The target is a DUF721 domain-containing protein from a Saprospiraceae bacterium.

Target sequence, possibly one domain of the protein: MRDHESKLKDLLKNFSEQGHLKGKLLNKRIEIIWKERYQSIAVYTTKVQFKDGQLAVWVSSAPLRYELNLKKVQIILQLNEALKENLIVRLDIR

Starting antibody Fv, with heavy (HC) and light (LC) chains each numbered sequentially: VH: DVQLVESGGGLVQPGGSLRLSCTVSGISVSDNFMTWVRQAPGKGLEYIGYIGFDGGTNYADSVKGRFTISKDTSKNTVYLQMNSLRAEDTAVYYCARIDVILSSLGLWGQGTLVTVSS VL: DIQMTQSPSTLSASVGDRVTITCQSSQNVYSNDNLSWYQQKPGKAPKLLIYWASNLQSGVPSRFSGSGSGTEFTLTISSLQPDDFATYYCAGEFLGPRITFGQGTKLEIK

Here is the predicted structure of the unmutated complex.
């Protein structure tokens, strides 16, 4: 039936669009959590990007970059706890 | 080995001024958030304020306007300038390093005593 | 105006006892878990025990543990040792940022 086939195509399109929107919302949610959770360093955070389990954070302070690299495991655990999901697998400080 | 050593404490009259120094070795004051915490005799700990990477400061309400935190990176030293001193400012003054990621004070000096009395 | 209140103010206990100290905040600490615990012995600077409410600082004995979130936190010593005689402080981080200490709990052995 054309109605049945058309509904299937609409459903698949909606899943694709929902996946794209979900990825953008997740990226923003992680950025918000980062900046709010680490209030003393939020002003030094210039960019936050999340894709495929990798979180990348750009910071404008070299001493802060060094400190963050020393504490990656602890930060990943804290952020995943705040997310209530084990989404972050790697943390890259740029 | 990291060491934080406070100095400059002593007896001072009410309304007077005193500058405390925290000389740091093993880490750079330019690379760290540094803080002052005081403890009146027989009392608990009281946060005073901090100085951050680029010299930004923050102060507790009890000392705002009277105390100033600064640093001299060439001497690797943090200062606490205390003005308009009062009897309630009598305390042991500690410097400490803030871990701004862990939100905690893992490194402390041994303290210097300031007594404000007539 | 933020208040951090510890209970009890003084605690007497024997070696081997399980002891619990509570810390209550008038407001949520930042991120609900930016709370730390310190041990201070007479004439010494405080020593960090616990950060992020429940994380043990390196070199601290495993008999120390922390729990809680938001406004209520607990430090537990599972089996009290003679070395644990001290005053204990909680400290919360709040928006600003700013740090507020509890008034302390003196733990007396015996």

All structures here are predicted, and each effect comes from comparing computed interfaces, not from measurement.

## Step 1: LC Pro97

Mutating LC proline 97 to threonine, in CDR-L3, reduces predicted binding. The proline packs against target Gln39, whereas the threonine variant cannot be placed reliably on the target. Proline restricts the backbone, so its replacement may loosen the loop as well as remove a packing surface. Pro97 stays.

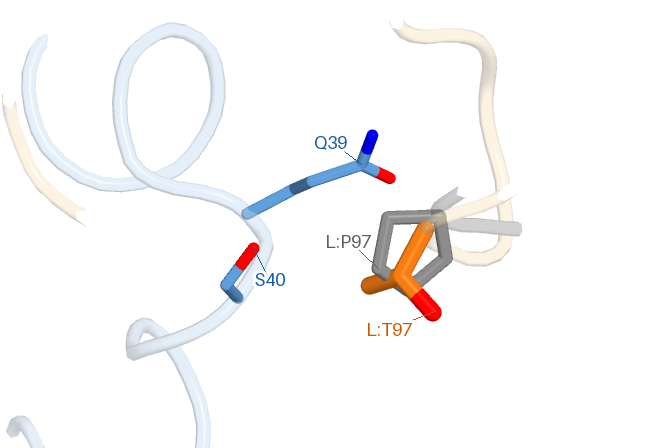
LC proline 97 to threonine beside target Gln39 and Ser40, with the old side chain in gray, the new one in orange and target residues in blue. The close-ups each come from a single predicted structure, whose polar contacts are dashed; some don't hold up in repeat predictions, and the text doesn't count them.

## Step 2: LC Tyr30

With LC tyrosine 30 to phenylalanine, in CDR-L1, predicted affinity falls. The tyrosine packs against target Glu36, Arg37 and Gln39 and hydrogen-bonds to the backbone of Glu36. The variant's binding position is uncertain, but since only the hydroxyl is removed, that group probably anchors the ring. The tyrosine is kept.

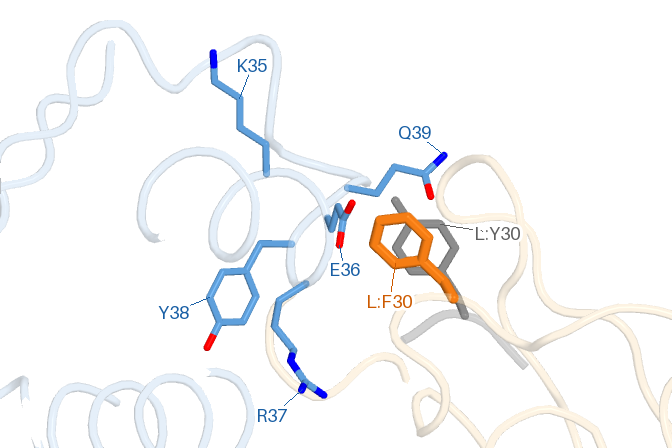
LC tyrosine 30 to phenylalanine, with target residues Lys35 to Gln39.

## Step 3: HC Phe53

Changing HC phenylalanine 53 to tyrosine, in CDR-H2, improves predicted binding. The ring still lies against target Tyr44 and Leu64 and now reaches Pro63 too, so the slightly longer side chain may cover this largely nonpolar patch better.

The gain comes despite losses elsewhere. HC Asp54 gives up its hydrogen bond to target Tyr44, while target Gln39 loses a hydrogen bond with the LC Phe94 backbone and its packing with LC Pro97. The Tyr53 variant becomes the working design.

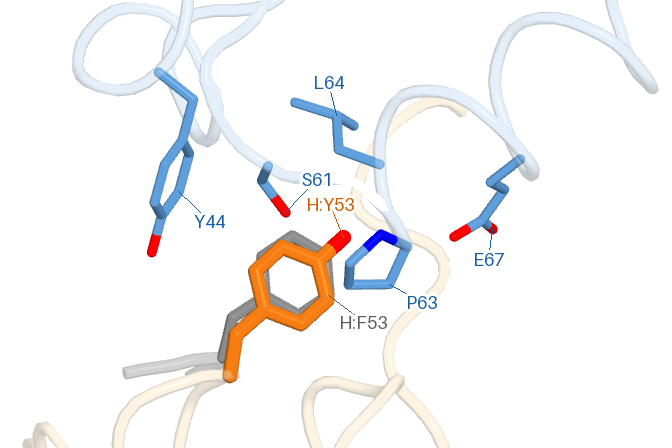
HC phenylalanine 53 to tyrosine, with target Tyr44, Ser61, Pro63, Leu64 and Glu67.

## Step 4: HC Arg97

The mutation of HC arginine 97 to tyrosine, in CDR-H3, lowers predicted affinity. Arginine forms a salt bridge with target Glu67, though it also sits near the like charge of target Lys71. The variant yields no dependable model of the complex. Losing the ion pair plausibly costs more than relieving the repulsion returns, and Arg97 remains.

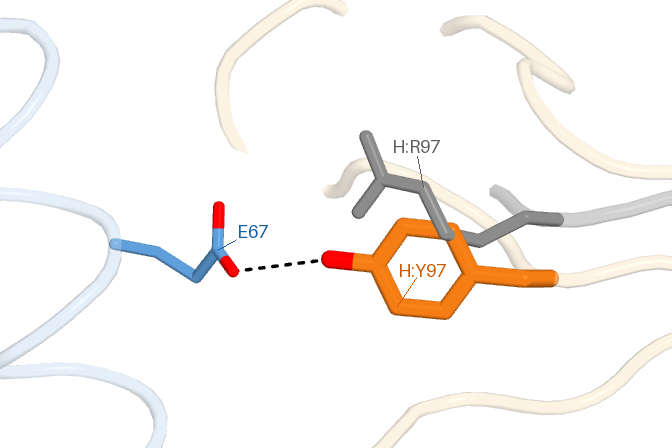
HC arginine 97 to tyrosine, next to target Glu67.

## Step 5: HC Ile101

When CDR-H3 takes the mutation HC isoleucine 101 to glutamate, predicted affinity falls sharply. The isoleucine nestles among target Tyr38, Glu67, Leu68, Lys71 and Ile75, and without it the prediction settles on no clear binding arrangement. A carboxylate here would probably have to shed water among nonpolar groups and approach Glu67, costs that Lys71 seems unable to repay. The isoleucine stays.

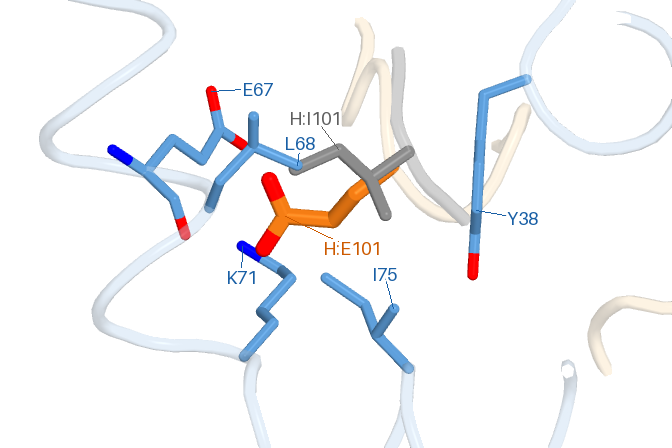
HC isoleucine 101 to glutamate, overlaid on the working design's pose, with target Tyr38, Glu67, Leu68, Lys71 and Ile75.

## Step 6: HC Leu102

Next in CDR-H3, HC leucine 102 to isoleucine leaves predicted binding essentially unchanged. Both isomers pack against target Lys71, which suggests that this contact tolerates either branching pattern. HC Arg97 is no longer close to Lys71, but that brings no evident benefit. The working design keeps leucine.

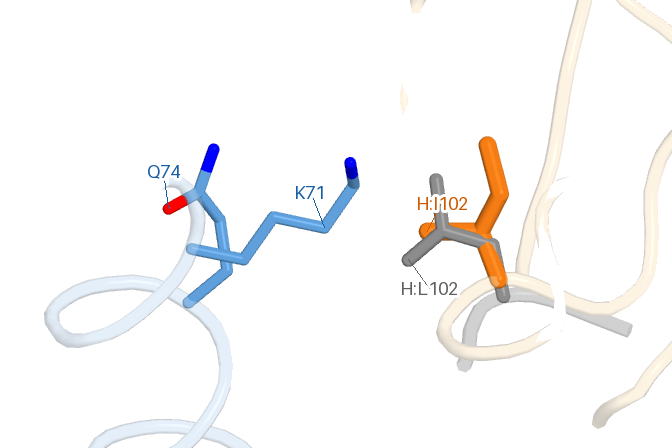
HC leucine 102 to isoleucine, with target Lys71 and Gln74.

## Step 7: HC Phe33

With HC phenylalanine 33 to tryptophan, in CDR-H1, predicted affinity rises. Phenylalanine only grazes target Tyr44, whereas the larger indole packs against target Ser40. The contacts lost in step 3 also return: HC Asp54 bonds to target Tyr44, and the LC Phe94 backbone and LC Pro97 again engage target Gln39. The extra bulk may fill a gap and help seat both chains. Trp33 joins Tyr53 in the working design.

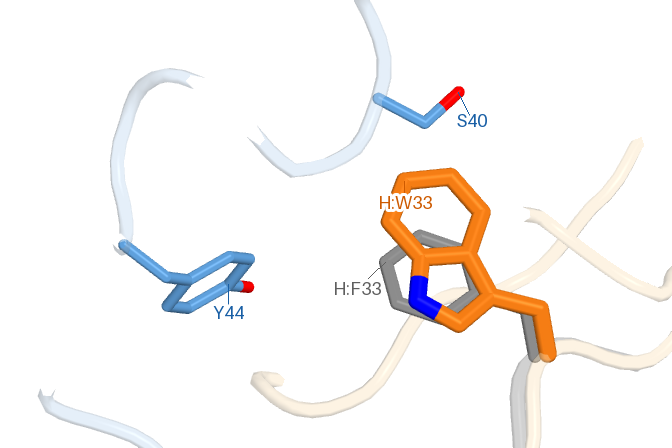
HC phenylalanine 33 to tryptophan, with target Ser40 and Tyr44.

## Step 8: LC Trp52

Mutating LC tryptophan 52 to isoleucine, in CDR-L2, makes little difference to predicted binding. The tryptophan rests on target Gln74 and Gln78, while the smaller isoleucine merely brushes target Arg37 and Gln78. HC Leu102 picks up packing against Gln74, which may compensate. Trp52 is retained.

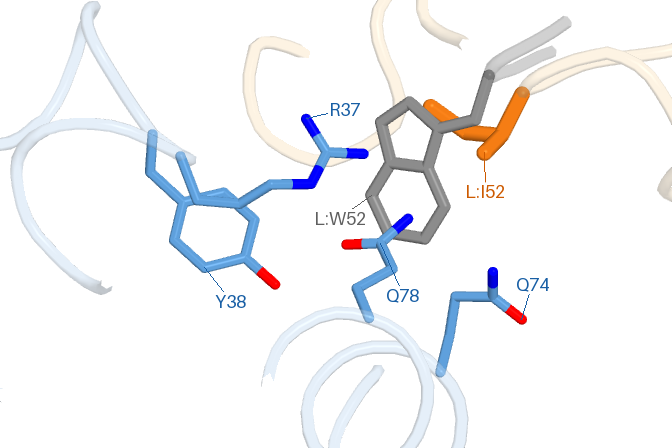
LC tryptophan 52 to isoleucine, with target Arg37, Tyr38, Gln74 and Gln78.

## Step 9: HC Asp54

After HC aspartate 54 to glycine, in CDR-H2, predicted binding is greatly reduced. The aspartate hydrogen-bonds to target Tyr44, which glycine hardly reaches. A carboxylate is a good partner for a phenolic hydroxyl, and its removal probably contributes to the drop. The mutation is not adopted.

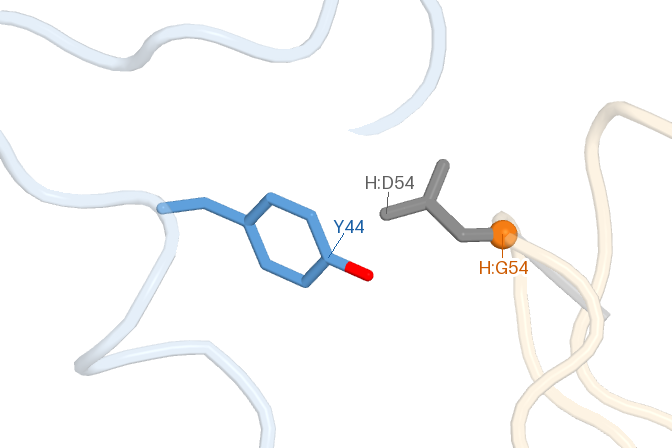
HC aspartate 54 to glycine, beside target Tyr44.

## Step 10: LC Phe94

Changing LC phenylalanine 94 to tyrosine, in CDR-L3, makes predicted affinity fall steeply. Phe94 hydrogen-bonds to target Gln39 through its backbone, but Tyr94 holds no lasting contact with the target. LC Tyr30 gains a hydrogen bond to Gln39, yet HC Trp33 and Val100 come away from target Ser40, and LC Trp52 from target Gln74.

Since the original contact uses the backbone, the side chain likely acts indirectly, by positioning the loop. Phenylalanine stays.

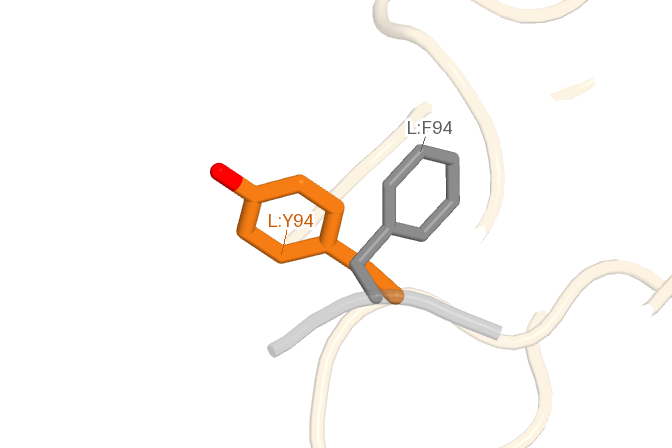
LC phenylalanine 94 to tyrosine, with no target residue near enough to be drawn.

## Step 11: HC Asp54

Back in CDR-H2, HC aspartate 54 to serine strongly reduces predicted binding. Serine can form hydrogen bonds, but here it makes only glancing contact with target Tyr44. Together with glycine, this suggests a need for aspartate's reach or charge. The bond may not be the whole explanation, since step 3 loses it and still comes out ahead. Asp54 is kept.

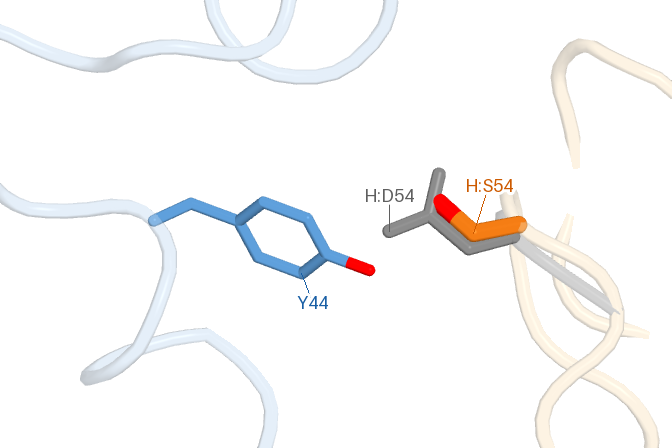
HC aspartate 54 to serine, beside target Tyr44.

## Step 12: HC Trp33

With HC tryptophan 33 to arginine, in CDR-H1, predicted affinity drops a long way. The indole packs against target Ser40, whereas the arginine variant has no trustworthy placement. Although also large, arginine is flexible and charged, and probably cannot stand in for a broad, rigid ring. Trp33 remains.

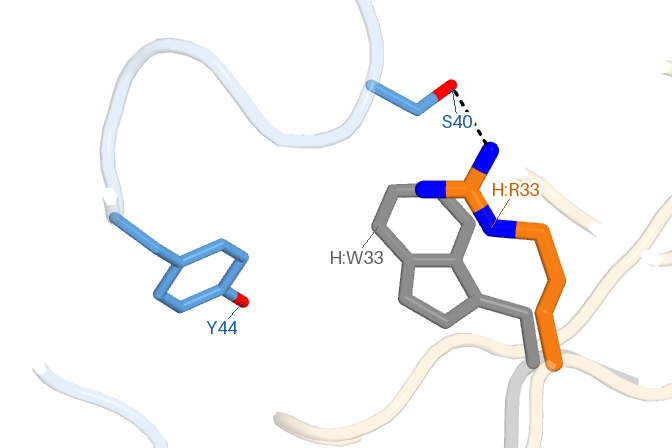
HC tryptophan 33 to arginine, with target Ser40 and Tyr44.

## Step 13: LC Phe94

The mutation of LC phenylalanine 94 to valine, in CDR-L3, leaves predicted binding much reduced. Target Gln39 loses its hydrogen bonds with the backbone at LC positions 94 and 96. LC Pro97 shifts its packing from Gln39 to target Ser40, and HC Val100 loses Ser40.

Both a smaller aliphatic side chain and a hydroxylated ring disturb the interface, so the loop seems to depend on phenylalanine's particular fit. The working design is unaltered.

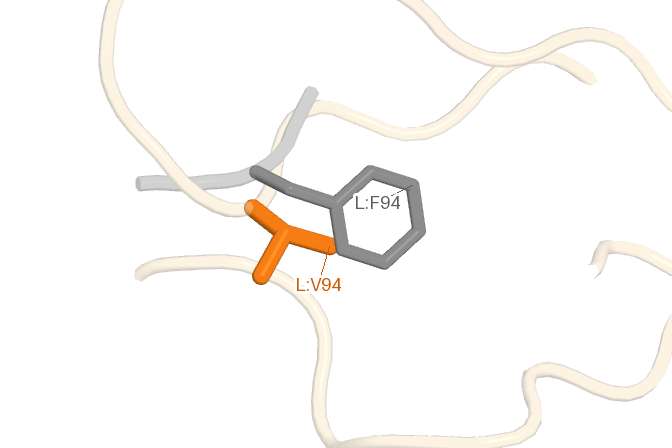
LC phenylalanine 94 to valine, with no target residue within drawing range.

## Step 14: LC Glu93

Mutating the adjacent LC glutamate 93 to leucine causes a large fall in predicted affinity. Glutamate hydrogen-bonds to target Gln39, which a leucine side chain cannot do, and Leu93 makes no persistent target contact. The backbone bonds from LC Phe94 and Gly96 to Gln39 also vanish, as does the packing of HC Val100 on target Ser40. Glu93 appears to support a wider polar network and is retained.

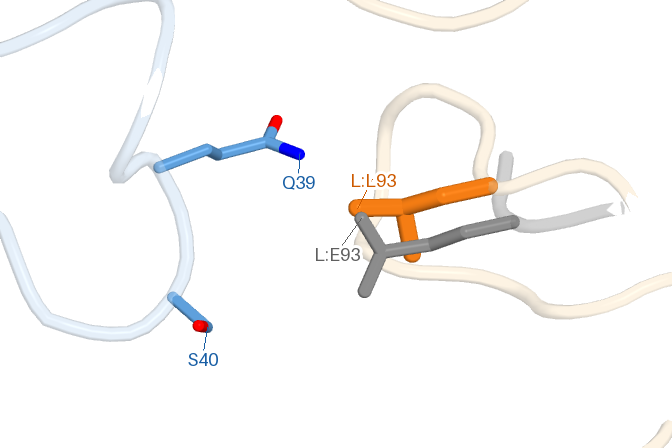
LC glutamate 93 to leucine, with target Gln39 and Ser40.

## Step 15: HC Gly52

For HC glycine 52 to asparagine, in CDR-H2, predicted binding is improved. Glycine has no consistent contact with the target, and asparagine only skims target Tyr44, so the contacts do not explain the gain. One possibility is that asparagine steadies the loop carrying HC Tyr53 and Asp54. Asn52 enters the working design.

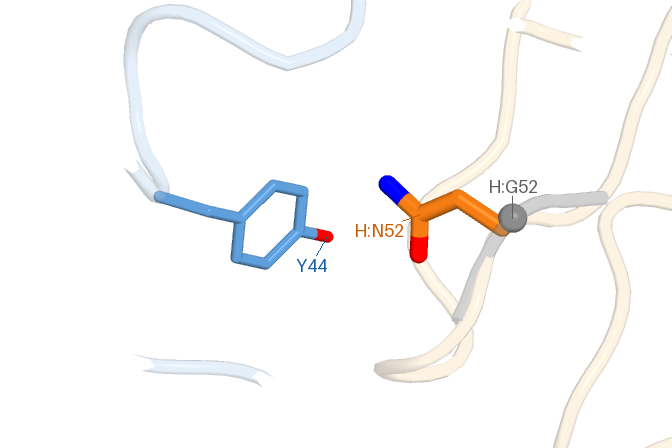
HC glycine 52 to asparagine, near target Tyr44.

## Step 16: LC Trp52

Tried on this updated working design, LC tryptophan 52 to isoleucine leaves predicted affinity about level. Packing against target Gln74 and Gln78 again gives way to faint contact with target Arg37 and Gln78. This time LC Asn55 gains a hydrogen bond to Gln74 and HC Asp54 packs against target Tyr44, while LC Asp33 comes near the like charge of target Glu81. These shifts may balance out, and tryptophan stays.

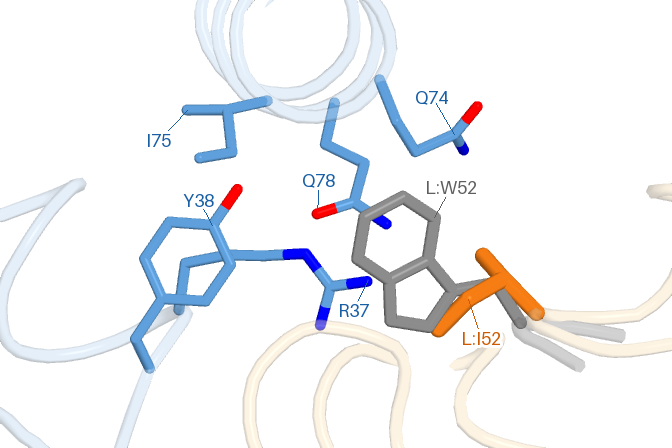
LC tryptophan 52 to isoleucine, with target Arg37, Tyr38, Gln74, Ile75 and Gln78.

## Step 17: HC Trp33

With HC tryptophan 33 to histidine, in CDR-H1, predicted affinity falls substantially. The smaller, more polar ring loses the packing on target Ser40 and finds no stable replacement. LC Ser31 and Asn34 also lose their hydrogen bonds to target Arg37. Alongside phenylalanine and arginine, this suggests that the position needs both the size and the flat surface of an indole. The mutation is set aside.

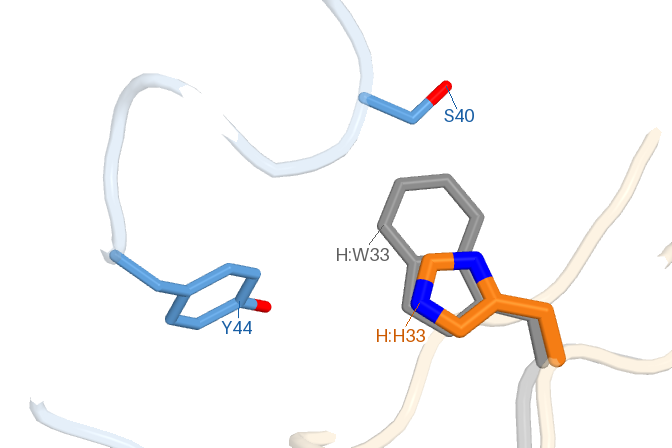
HC tryptophan 33 to histidine, with target Ser40 and Tyr44.

## The resulting design

The best design carries three HC mutations: phenylalanine 33 to tryptophan, glycine 52 to asparagine and phenylalanine 53 to tyrosine. Its predicted binding is greatly improved over the start, and its interface is modelled with confidence.

Final sequence: VH: DVQLVESGGGLVQPGGSLRLSCTVSGISVSDNWMTWVRQAPGKGLEYIGYINYDGGTNYADSVKGRFTISKDTSKNTVYLQMNSLRAEDTAVYYCARIDVILSSLGLWGQGTLVTVSS VL: DIQMTQSPSTLSASVGDRVTITCQSSQNVYSNDNLSWYQQKPGKAPKLLIYWASNLQSGVPSRFSGSGSGTEFTLTISSLQPDDFATYYCAGEFLGPRITFGQGTKLEIK

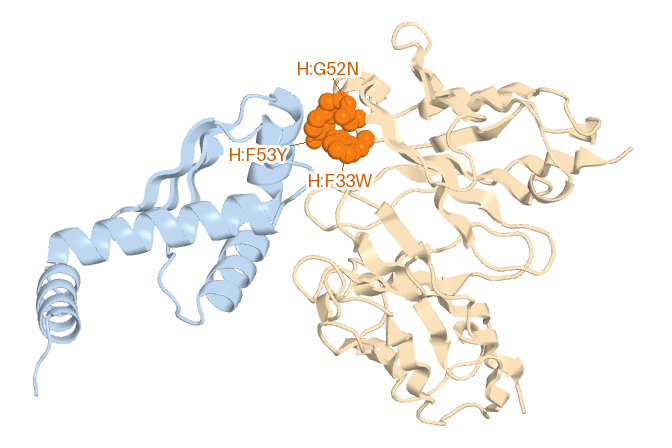
The whole final complex, with the target in pale blue, the binder in pale orange and the side chains that differ from the start as orange spheres.

## What the predictions favor

On the target helices, the predictions favor nonpolar packing flanked by complementary charges. HC Ile101 lies against target Leu68 and Ile75, while HC Arg97 and Asp99 pair with target Glu67 and Lys71, respectively. Around target Ser40, Tyr44, Pro63 and Leu64, they favor tryptophan at HC 33, tyrosine at HC 53 and aspartate at HC 54. Asparagine is preferred to glycine at HC 52, for uncertain reasons.

Target Glu36 to Gln39 calls for well-placed polar groups. LC Tyr30 bonds to the Glu36 backbone, and LC Ser31, Asp33 and Asn34 engage Arg37. The LC Phe94 and Gly96 backbones bond to Gln39, with LC Pro97 packed alongside. LC Glu93 is also worth preserving, although its own bond to Gln39 is not evident in the final model.

The predictions argue against an acid at HC 101, losing the positive charge at HC 97, shortening HC Asp54, and smaller or charged substitutes for HC Trp33. They also disfavor removing the LC Tyr30 hydroxyl and every CDR-L3 replacement tried. HC 102 and LC 52 are more forgiving, each accepting isoleucine with little predicted gain or loss.